# A nanobody against the helices and loops of a response regulator receiver

A protein surface that mixes charged side chains, exposed backbone and hydrophobic patches sets a binder several chemical tasks at once. Nonpolar groups need close packing, while polar groups that lose their water need new partners at the proper distance and angle. The site considered here, on a response regulator receiver from Pseudomonadota, posed this problem for a nanobody. All structures and effects on binding described below were predicted by a model, and none is an experimental observation.

Target sequence: MAASKILVVDDSPVELQHLKGIVEEAGYQVVTASNGKEALEKAKSFHPDVILMDVVMDGVDGFEACRNITSDQSTANIPVFFVTSKNQKADRVWGELQGGKGMITKPYTSDQILQAINEA

Starting nanobody sequence: EVQLVESGGGLVQPGGSLRLSCAASGFTSSNGWNSWVRQAPGKGLEWIGRITGSGFIHYNPSLKSLVTISRDNSKNTLYLQMNSLRAEDTATYYCARLESSNSDDWYWGQGTTVTVSS

Computed backbone of the complex, before any changes:
């Protein structure tokens, strides 16, 4: 049985709930985090199979959070996909430099999110 | 003053091997976040791989069989070993570095050019 535990990270309660809803409706177990520090803690405690990470967050932003996750031995192999606003040019190479597997630009579709999870 | 200098590029025949170096100076930490990136003529950037401050190495899956990244902290030097080179591996190769995982200041070298041709 494929384990499907997804960590969703966003400091906007509305955007967090929207993405959580998409992922839960597809049958995945979802844990959430509302900031970059919590994202690392949850990655270590819940061992998600994939992390969906908002970039623009106060304090530790999504890029820094991803670098922290990727640099910790216990979480370094968990794939991270960034989910970012359309006002920020998404670039696969830039996301890869930050430790991620790719980037999805908001607004996104359910299919884009589910495809990213499957490609992890 | 922070500086990254790539070296070791040149002309190599298909099937050959080449080792690139990236010498770092001016950084306050030996455990920075280090990456290799390449750009083929007329193409976009392609990420090759990284070694994190904690020593974890990740590769672009499409290049994993061709490359090996290593680091010598005593010399502040990052290496890229490339084997079984093909014409499509012709590119300018860059190293890129953050001082640490909690820094937003990326530094880039000027690049070293590898040409794979008969």
């Amino acid at each position: 049985m494929a384990a499907s535990k997804i960590l969703v990270v966003d400091d906007s309660p509305v955007e967090l709930q929207h993405l959580k809803g998409i992922v839960e409706e597809a049958g995945y177990q979802v844990v959430t985090a509302s900031n970059g520090k919590e994202a690392l803690e949850k990655a270590k405690s819940f061992h998600p199979d994939v992390i969906l990470m908002d970039v623009v967050m106060d304090g530790v932003d999504g890029f820094e959070a991803c670098r922290n996750i990727t640099s910790d031995q216990s979480t370094a192999n968990i794939p991270v996909f960034f989910v970012t606003s359309k006002n920020q040019k998404a670039d696969r190479v830039w996301g890869e430099l930050q430790g991620g597997k790719g980037m999805i630009t908001k607004p996104y579709t359910s299919d884009q999110i589910l495809q990213a999870i499957n490609e992890a | 003053e922070v500086q990254l200098v790539e070296s070791g590029g040149g002309l190599v025949q298909p099937g050959g091997s080449l080792r690139l170096s990236c010498a770092a100076s001016g950084f306050t930490s030996s455990n920075g976040w280090n990456s290799w990136v390449r750009q083929a003529p007329g193409k976009g950037l392609e990420w090759i791989g990284r070694i994190t401050g904690s020593g974890f190495i990740h590769y672009n899956p499409s290049l994993k069989s061709l490359v090996t990244i290593s680091r010598d902290n005593s010399k502040n030097t990052l290496y890229l070993q490339m084997n079984s080179l093909r014409a499509e591996d012709t590119a300018t190769y860059y190293c890129a570095r953050l001082e640490s995982s909690n820094s937003d200041d990326w530094y880039w070298g000027q690049g070293t050019t590898v040409t794979v041709s008969s």

Numbering runs sequentially along each chain, with no antibody scheme applied. Each step made one mutation in the binder and was compared with the running best, initially the starting design.

## CDR1 and CDR2 around the target's Leu97

The first step put aspartate in place of Ser35, a CDR1 residue that grazed the target's Leu97. The mutation was predicted to destabilize the complex severely and was dropped. No reliable pose emerged. A likely reason was the cost of stripping water from a carboxylate beside a leucine, which offers a charge nothing in return.

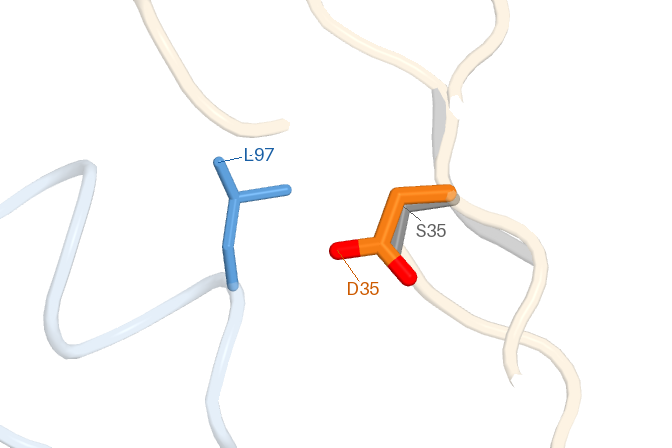
Aspartate (orange) in place of Ser35 (gray), overlaid on the starting pose, with the target's Leu97 (blue). Throughout, dashed lines are the polar contacts of just the one model drawn; only those that persist from model to model count as bonds in the text.

Methionine was next tried in place of Trp33, which lay against the target's Arg67 and Thr70 and hydrogen-bonded to the backbone of its Leu97. This variant came out far behind in the prediction, and its placement was uncertain. Methionine is hydrophobic but has neither the broad face of an indole nor its NH donor, and either loss could have mattered.

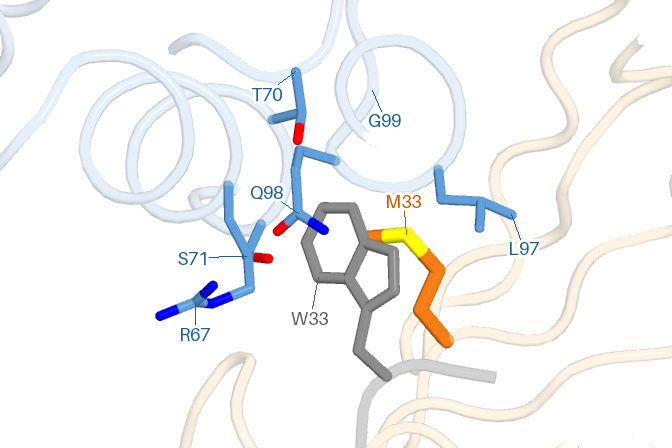
Methionine in place of Trp33, with target residues including Arg67, Thr70 and Leu97.

In CDR2, glutamine went in place of Arg50, which hydrogen-bonded to the backbone of the target's Glu96 and rested on its Gly99. The variant underperformed badly in silico. Its contacts could not be assigned with confidence, but a shorter, neutral side chain may have been unable to reach the same backbone group.

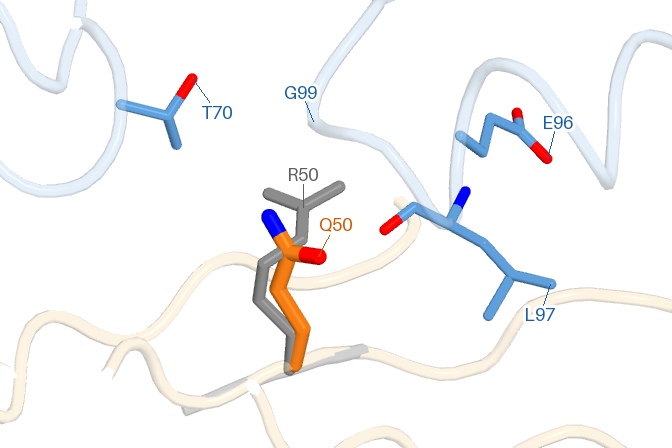
Glutamine in place of Arg50, overlaid on the starting pose near the target's Thr70, Glu96, Leu97 and Gly99.

## The Ala76 loop and the target helices facing CDR3

Lysine in place of His58 altered a CDR2 residue that hydrogen-bonded to the backbone of the target's Ala76. A large destabilization was predicted, with no dependable pose. Lysine can also donate hydrogen bonds, but its flexible, charged chain was probably a poor substitute for a compact ring.

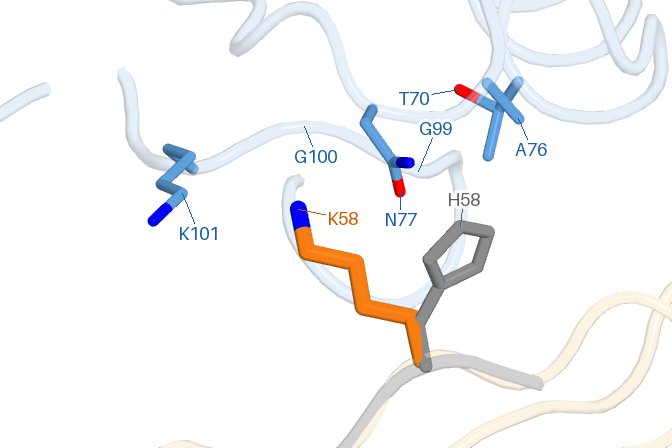
Lysine in place of His58, overlaid on the starting pose near target residues including Thr70, Ala76 and Asn77.

The next step placed phenylalanine in place of Trp106, a CDR3 residue nestled against the target's Trp94, Leu97 and Gln98. It fell far behind the running best in the prediction. The resulting geometry was uncertain, although the smaller ring plausibly covered too little of this patch.

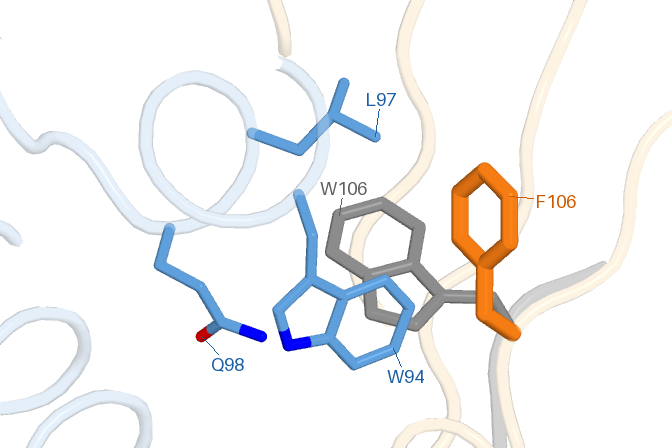
Phenylalanine in place of Trp106, with the target's Trp94, Leu97 and Gln98.

Leucine was then tried in place of His58, the hydrogen-bond partner of the target's Ala76 backbone. In silico it underperformed by a wide margin, and the binder could not be placed reliably. Leucine has roughly the bulk of histidine but is branched and nonpolar, suggesting that volume alone was insufficient.

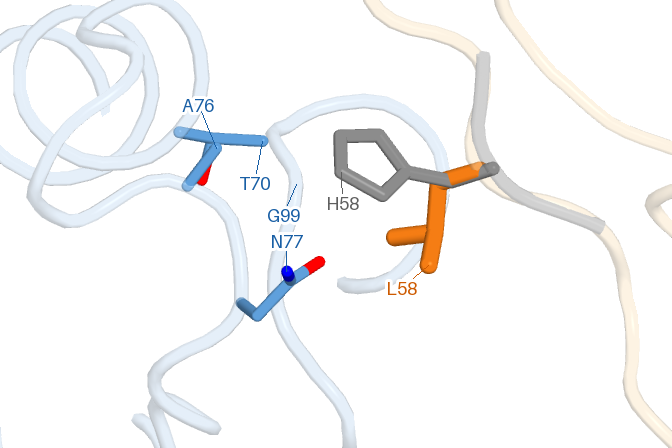
Leucine in place of His58, overlaid on the starting pose near the target's Thr70, Ala76, Asn77 and Gly99.

Glycine in place of Ser103 changed a CDR3 residue whose backbone hydrogen-bonded to the target's Arg67. This was predicted to destabilize the complex greatly and gave no trustworthy pose. Glycine retains the backbone groups, so the contact alone did not explain the result. Added flexibility may have loosened the loop that presented them.

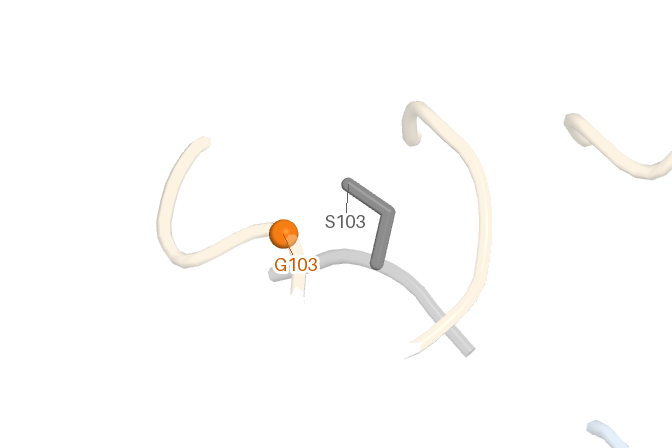
Glycine in place of Ser103, overlaid on the starting pose, with no target residue near enough to be drawn.

Back in CDR2, glutamine was put in place of Phe56, whose ring lay on the target's Gln73 and Ala76. The variant came out far behind in the prediction, leaving the starting design as the running best. No clear binding arrangement emerged. A flexible amide presumably could not supply the flat, nonpolar face that had covered this loop.

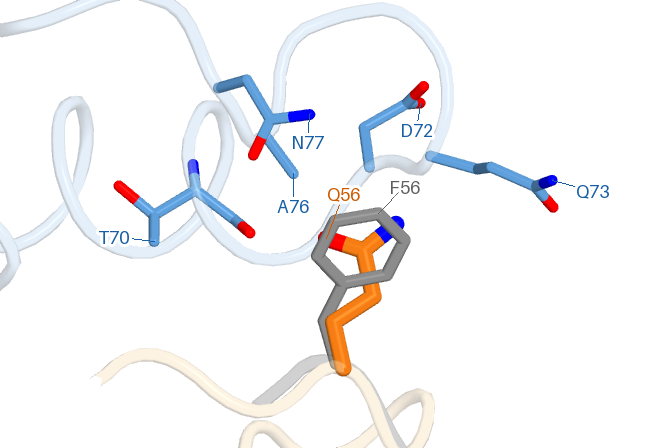
Glutamine in place of Phe56, overlaid on the starting pose near target residues including Asp72, Gln73 and Ala76.

## The polar surface around the target's Arg67 and Ser71

Asparagine went in place of Asp104, a CDR3 residue that formed a salt bridge with the target's Arg67 while lying near the like charge of its Asp61. The mutation was predicted to stabilize the complex, and this variant became the running best. Asn104 hydrogen-bonded to both target residues. Elsewhere, the binder's Trp33 gained packing against the target's Gln98 and Gly99 but lost its bond to the Leu97 backbone. The neutral amide probably relieved repulsion from Asp61 while keeping a polar link to Arg67, a trade that appeared to be worth the salt bridge.

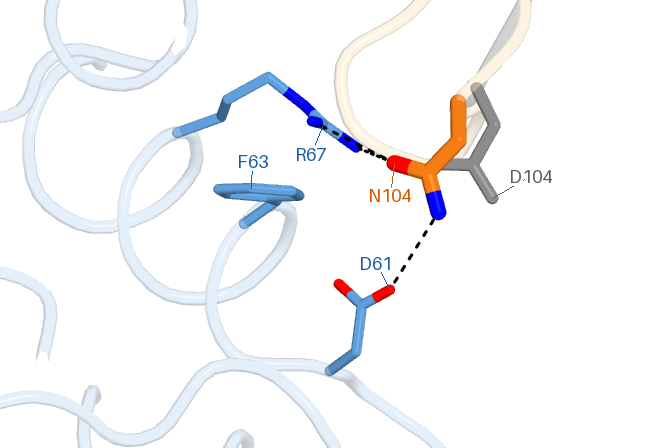
Asparagine in place of Asp104, with the target's Asp61, Phe63 and Arg67.

With Asn104 carried forward, serine was tried in place of Gly53, a CDR2 residue with no persistent target contact. The prediction was essentially unchanged, and the mutation was not kept. Ser53 only brushed the target's Ser71, while the binder's Trp33 lost its packing against the target's Gly99. There seemed to be room for a small side chain, but little reward for so light a touch.

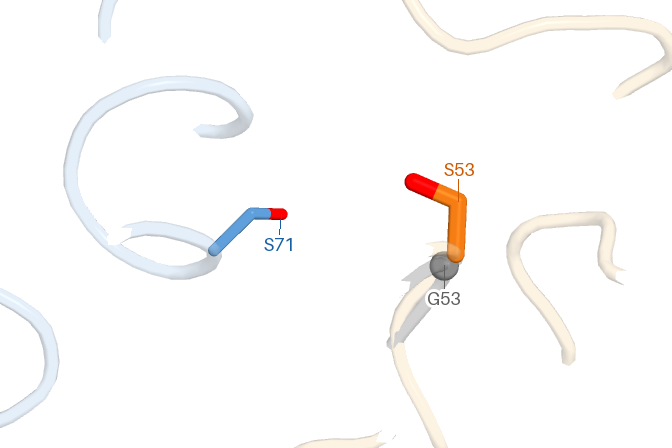
Serine in place of Gly53, with the target's Ser71.

Tyrosine followed in place of His58, which in the running best only skimmed the target's Thr70 and Ala76. It underperformed severely in silico, without a reliable pose. Such faint contacts did not account for so large an effect. Taken with lysine and leucine, the result suggested that this position depended on histidine's particular combination of size, shape and polarity.

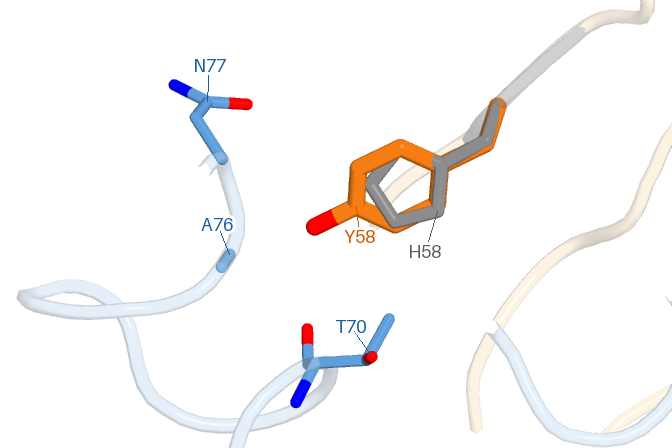
Tyrosine in place of His58, overlaid on the earlier design's pose near the target's Thr70, Ala76 and Asn77.

Isoleucine in place of Ser54 changed a CDR2 residue that hydrogen-bonded to the backbone of the target's Ser71. The variant came out about level in the prediction, so serine stayed. Ile54 packed against the target's Ser71, Asp72 and Gln73. The binder also gained packing from Val37 to the target's Leu97 and from Ser101 to its Arg67, and Trp33 traded contact with the target's Gln98 for the Leu97 backbone bond. Meanwhile, the binder's Phe56 lost its packing on Ser71, and Asn104 its bond to Asp61. These gains and losses may have roughly cancelled.

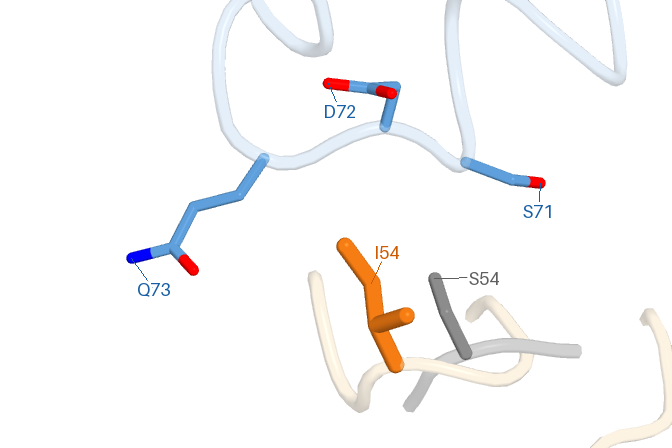
Isoleucine in place of Ser54, with the target's Ser71, Asp72 and Gln73.

## CDR3 and CDR2 along the target's helices

Glycine was put in place of Ser101, whose backbone hydrogen-bonded to the target's Arg67. The predicted destabilization was large, and the binder's position became uncertain. As at position 103, the bonding groups remained, so greater freedom in CDR3 was a plausible cause, though loss of the serine hydroxyl could also have contributed.

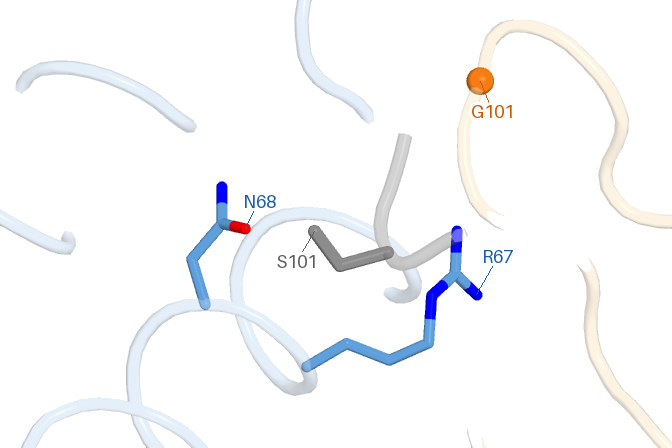
Glycine in place of Ser101, overlaid on the earlier design's pose near the target's Arg67 and Asn68.

The next step introduced glutamate in place of Asn104, the hydrogen-bond partner of the target's Asp61 and Arg67. It came out far behind in the prediction, and asparagine was retained. Glu104 made no lasting contact with the target, and the binder's Trp33 lost its packing against the target's Gln98. Restoring a negative charge near Asp61 was probably unfavorable, and the longer side chain did not recover the salt bridge that aspartate had made.

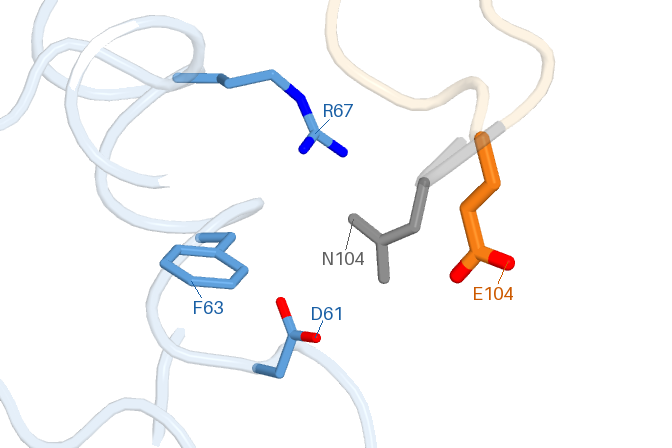
Glutamate in place of Asn104, with the target's Asp61, Phe63 and Arg67.

Valine went in place of Asn102, which made only glancing contact with the target's Glu64 and Arg67. The variant greatly underperformed in silico and yielded no dependable pose. The contacts offered little explanation. Asparagine tolerates turn conformations that β-branched valine resists, so the shape of the loop may have suffered.

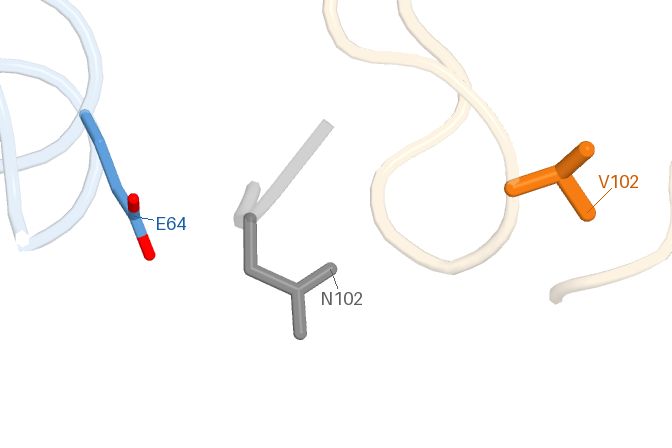
Valine in place of Asn102, overlaid on the earlier design's pose near the target's Glu64.

Phenylalanine in place of Trp106 was then tested in the Asn104 background, where the indole still lay against the target's Trp94, Leu97 and Gln98. It was again predicted to destabilize the complex severely, with no secure placement. The same result in both backgrounds strengthened the inference that this patch called for the larger ring system.

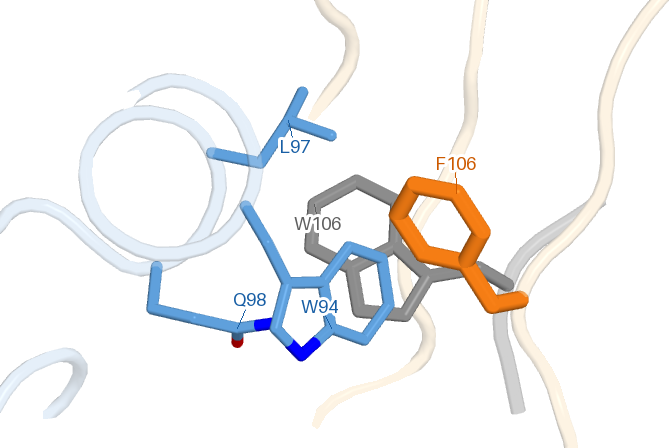
Phenylalanine in place of Trp106, overlaid on the earlier design's pose near the target's Trp94, Leu97 and Gln98.

In CDR2, aspartate was tried in place of Gly53, which still had no sustained contact with the target. This variant came out ahead in the prediction and became the running best. Asp53 hydrogen-bonded to the target's Ser71, against which the binder's Thr52 now packed. At the target's Leu97, the binder gained packing from Val37 and recovered the backbone bond from Trp33. In exchange, Trp33 lost its packing on the target's Gln98 and Gly99, and Asn104 its bond to Asp61. Since serine at position 53 had changed little, the benefit probably came from the reach and accepting strength of the carboxylate.

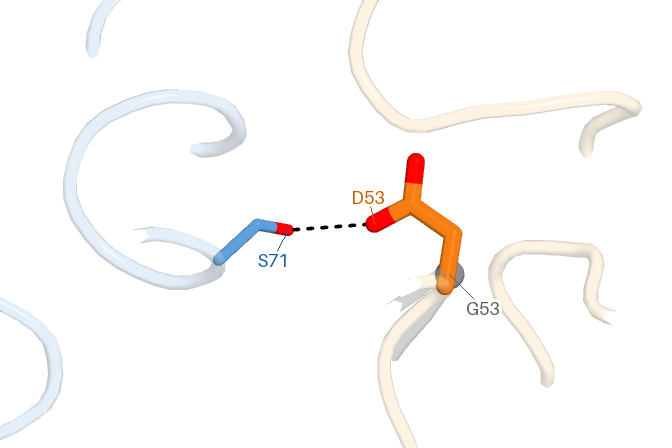
Aspartate in place of Gly53, with the target's Ser71.

## The interface as a whole

The best design overall carried aspartate in place of Gly53 and asparagine in place of Asp104. It far outperformed the starting design in silico, although its interface was predicted with only moderate confidence.

Final nanobody sequence: EVQLVESGGGLVQPGGSLRLSCAASGFTSSNGWNSWVRQAPGKGLEWIGRITDSGFIHYNPSLKSLVTISRDNSKNTLYLQMNSLRAEDTATYYCARLESSNSNDWYWGQGTTVTVSS

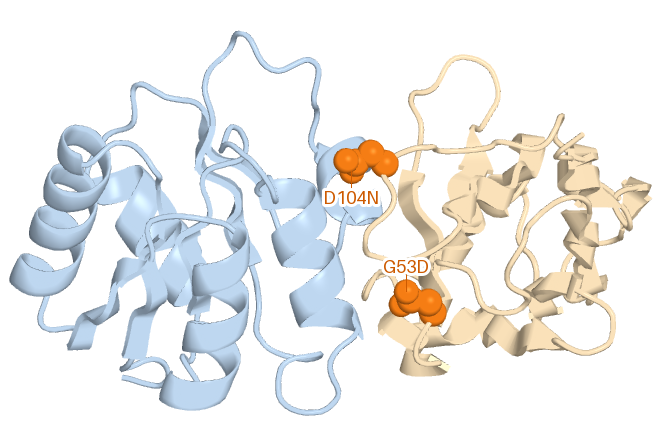
The final complex, with the target in pale blue, the binder in pale orange and the changed side chains, Asp53 and Asn104, as orange spheres.

The predictions favored large aromatic side chains in the binder: Trp106 on the target's Trp94, Leu97 and Gln98, Trp33 between its Arg67, Thr70 and Leu97, and Phe56 along the stretch from Ser71 to Ala76. The binder's framework residues Val37, Leu45, Trp47 and Trp108 added packing around the target's Val93, Glu96 and Leu97, but were never varied.

Among the binder's polar residues, the predictions favored the long donor Arg50 for the target's Glu96 backbone, the acceptor Asp53 for its Ser71, and the neutral amide Asn104 beside its Arg67. They also favored keeping Ser101, Asn102 and Ser103 in CDR3, along with His58 despite its faint contacts. Position 54 accepted either serine or isoleucine.

The changes to avoid in the binder, as far as the predictions went, were negative charge at positions 35 and 104, glycine at 101 or 103, valine at 102, a shorter neutral side chain at 50, and smaller replacements for the aromatic rings at 33, 56 and 106.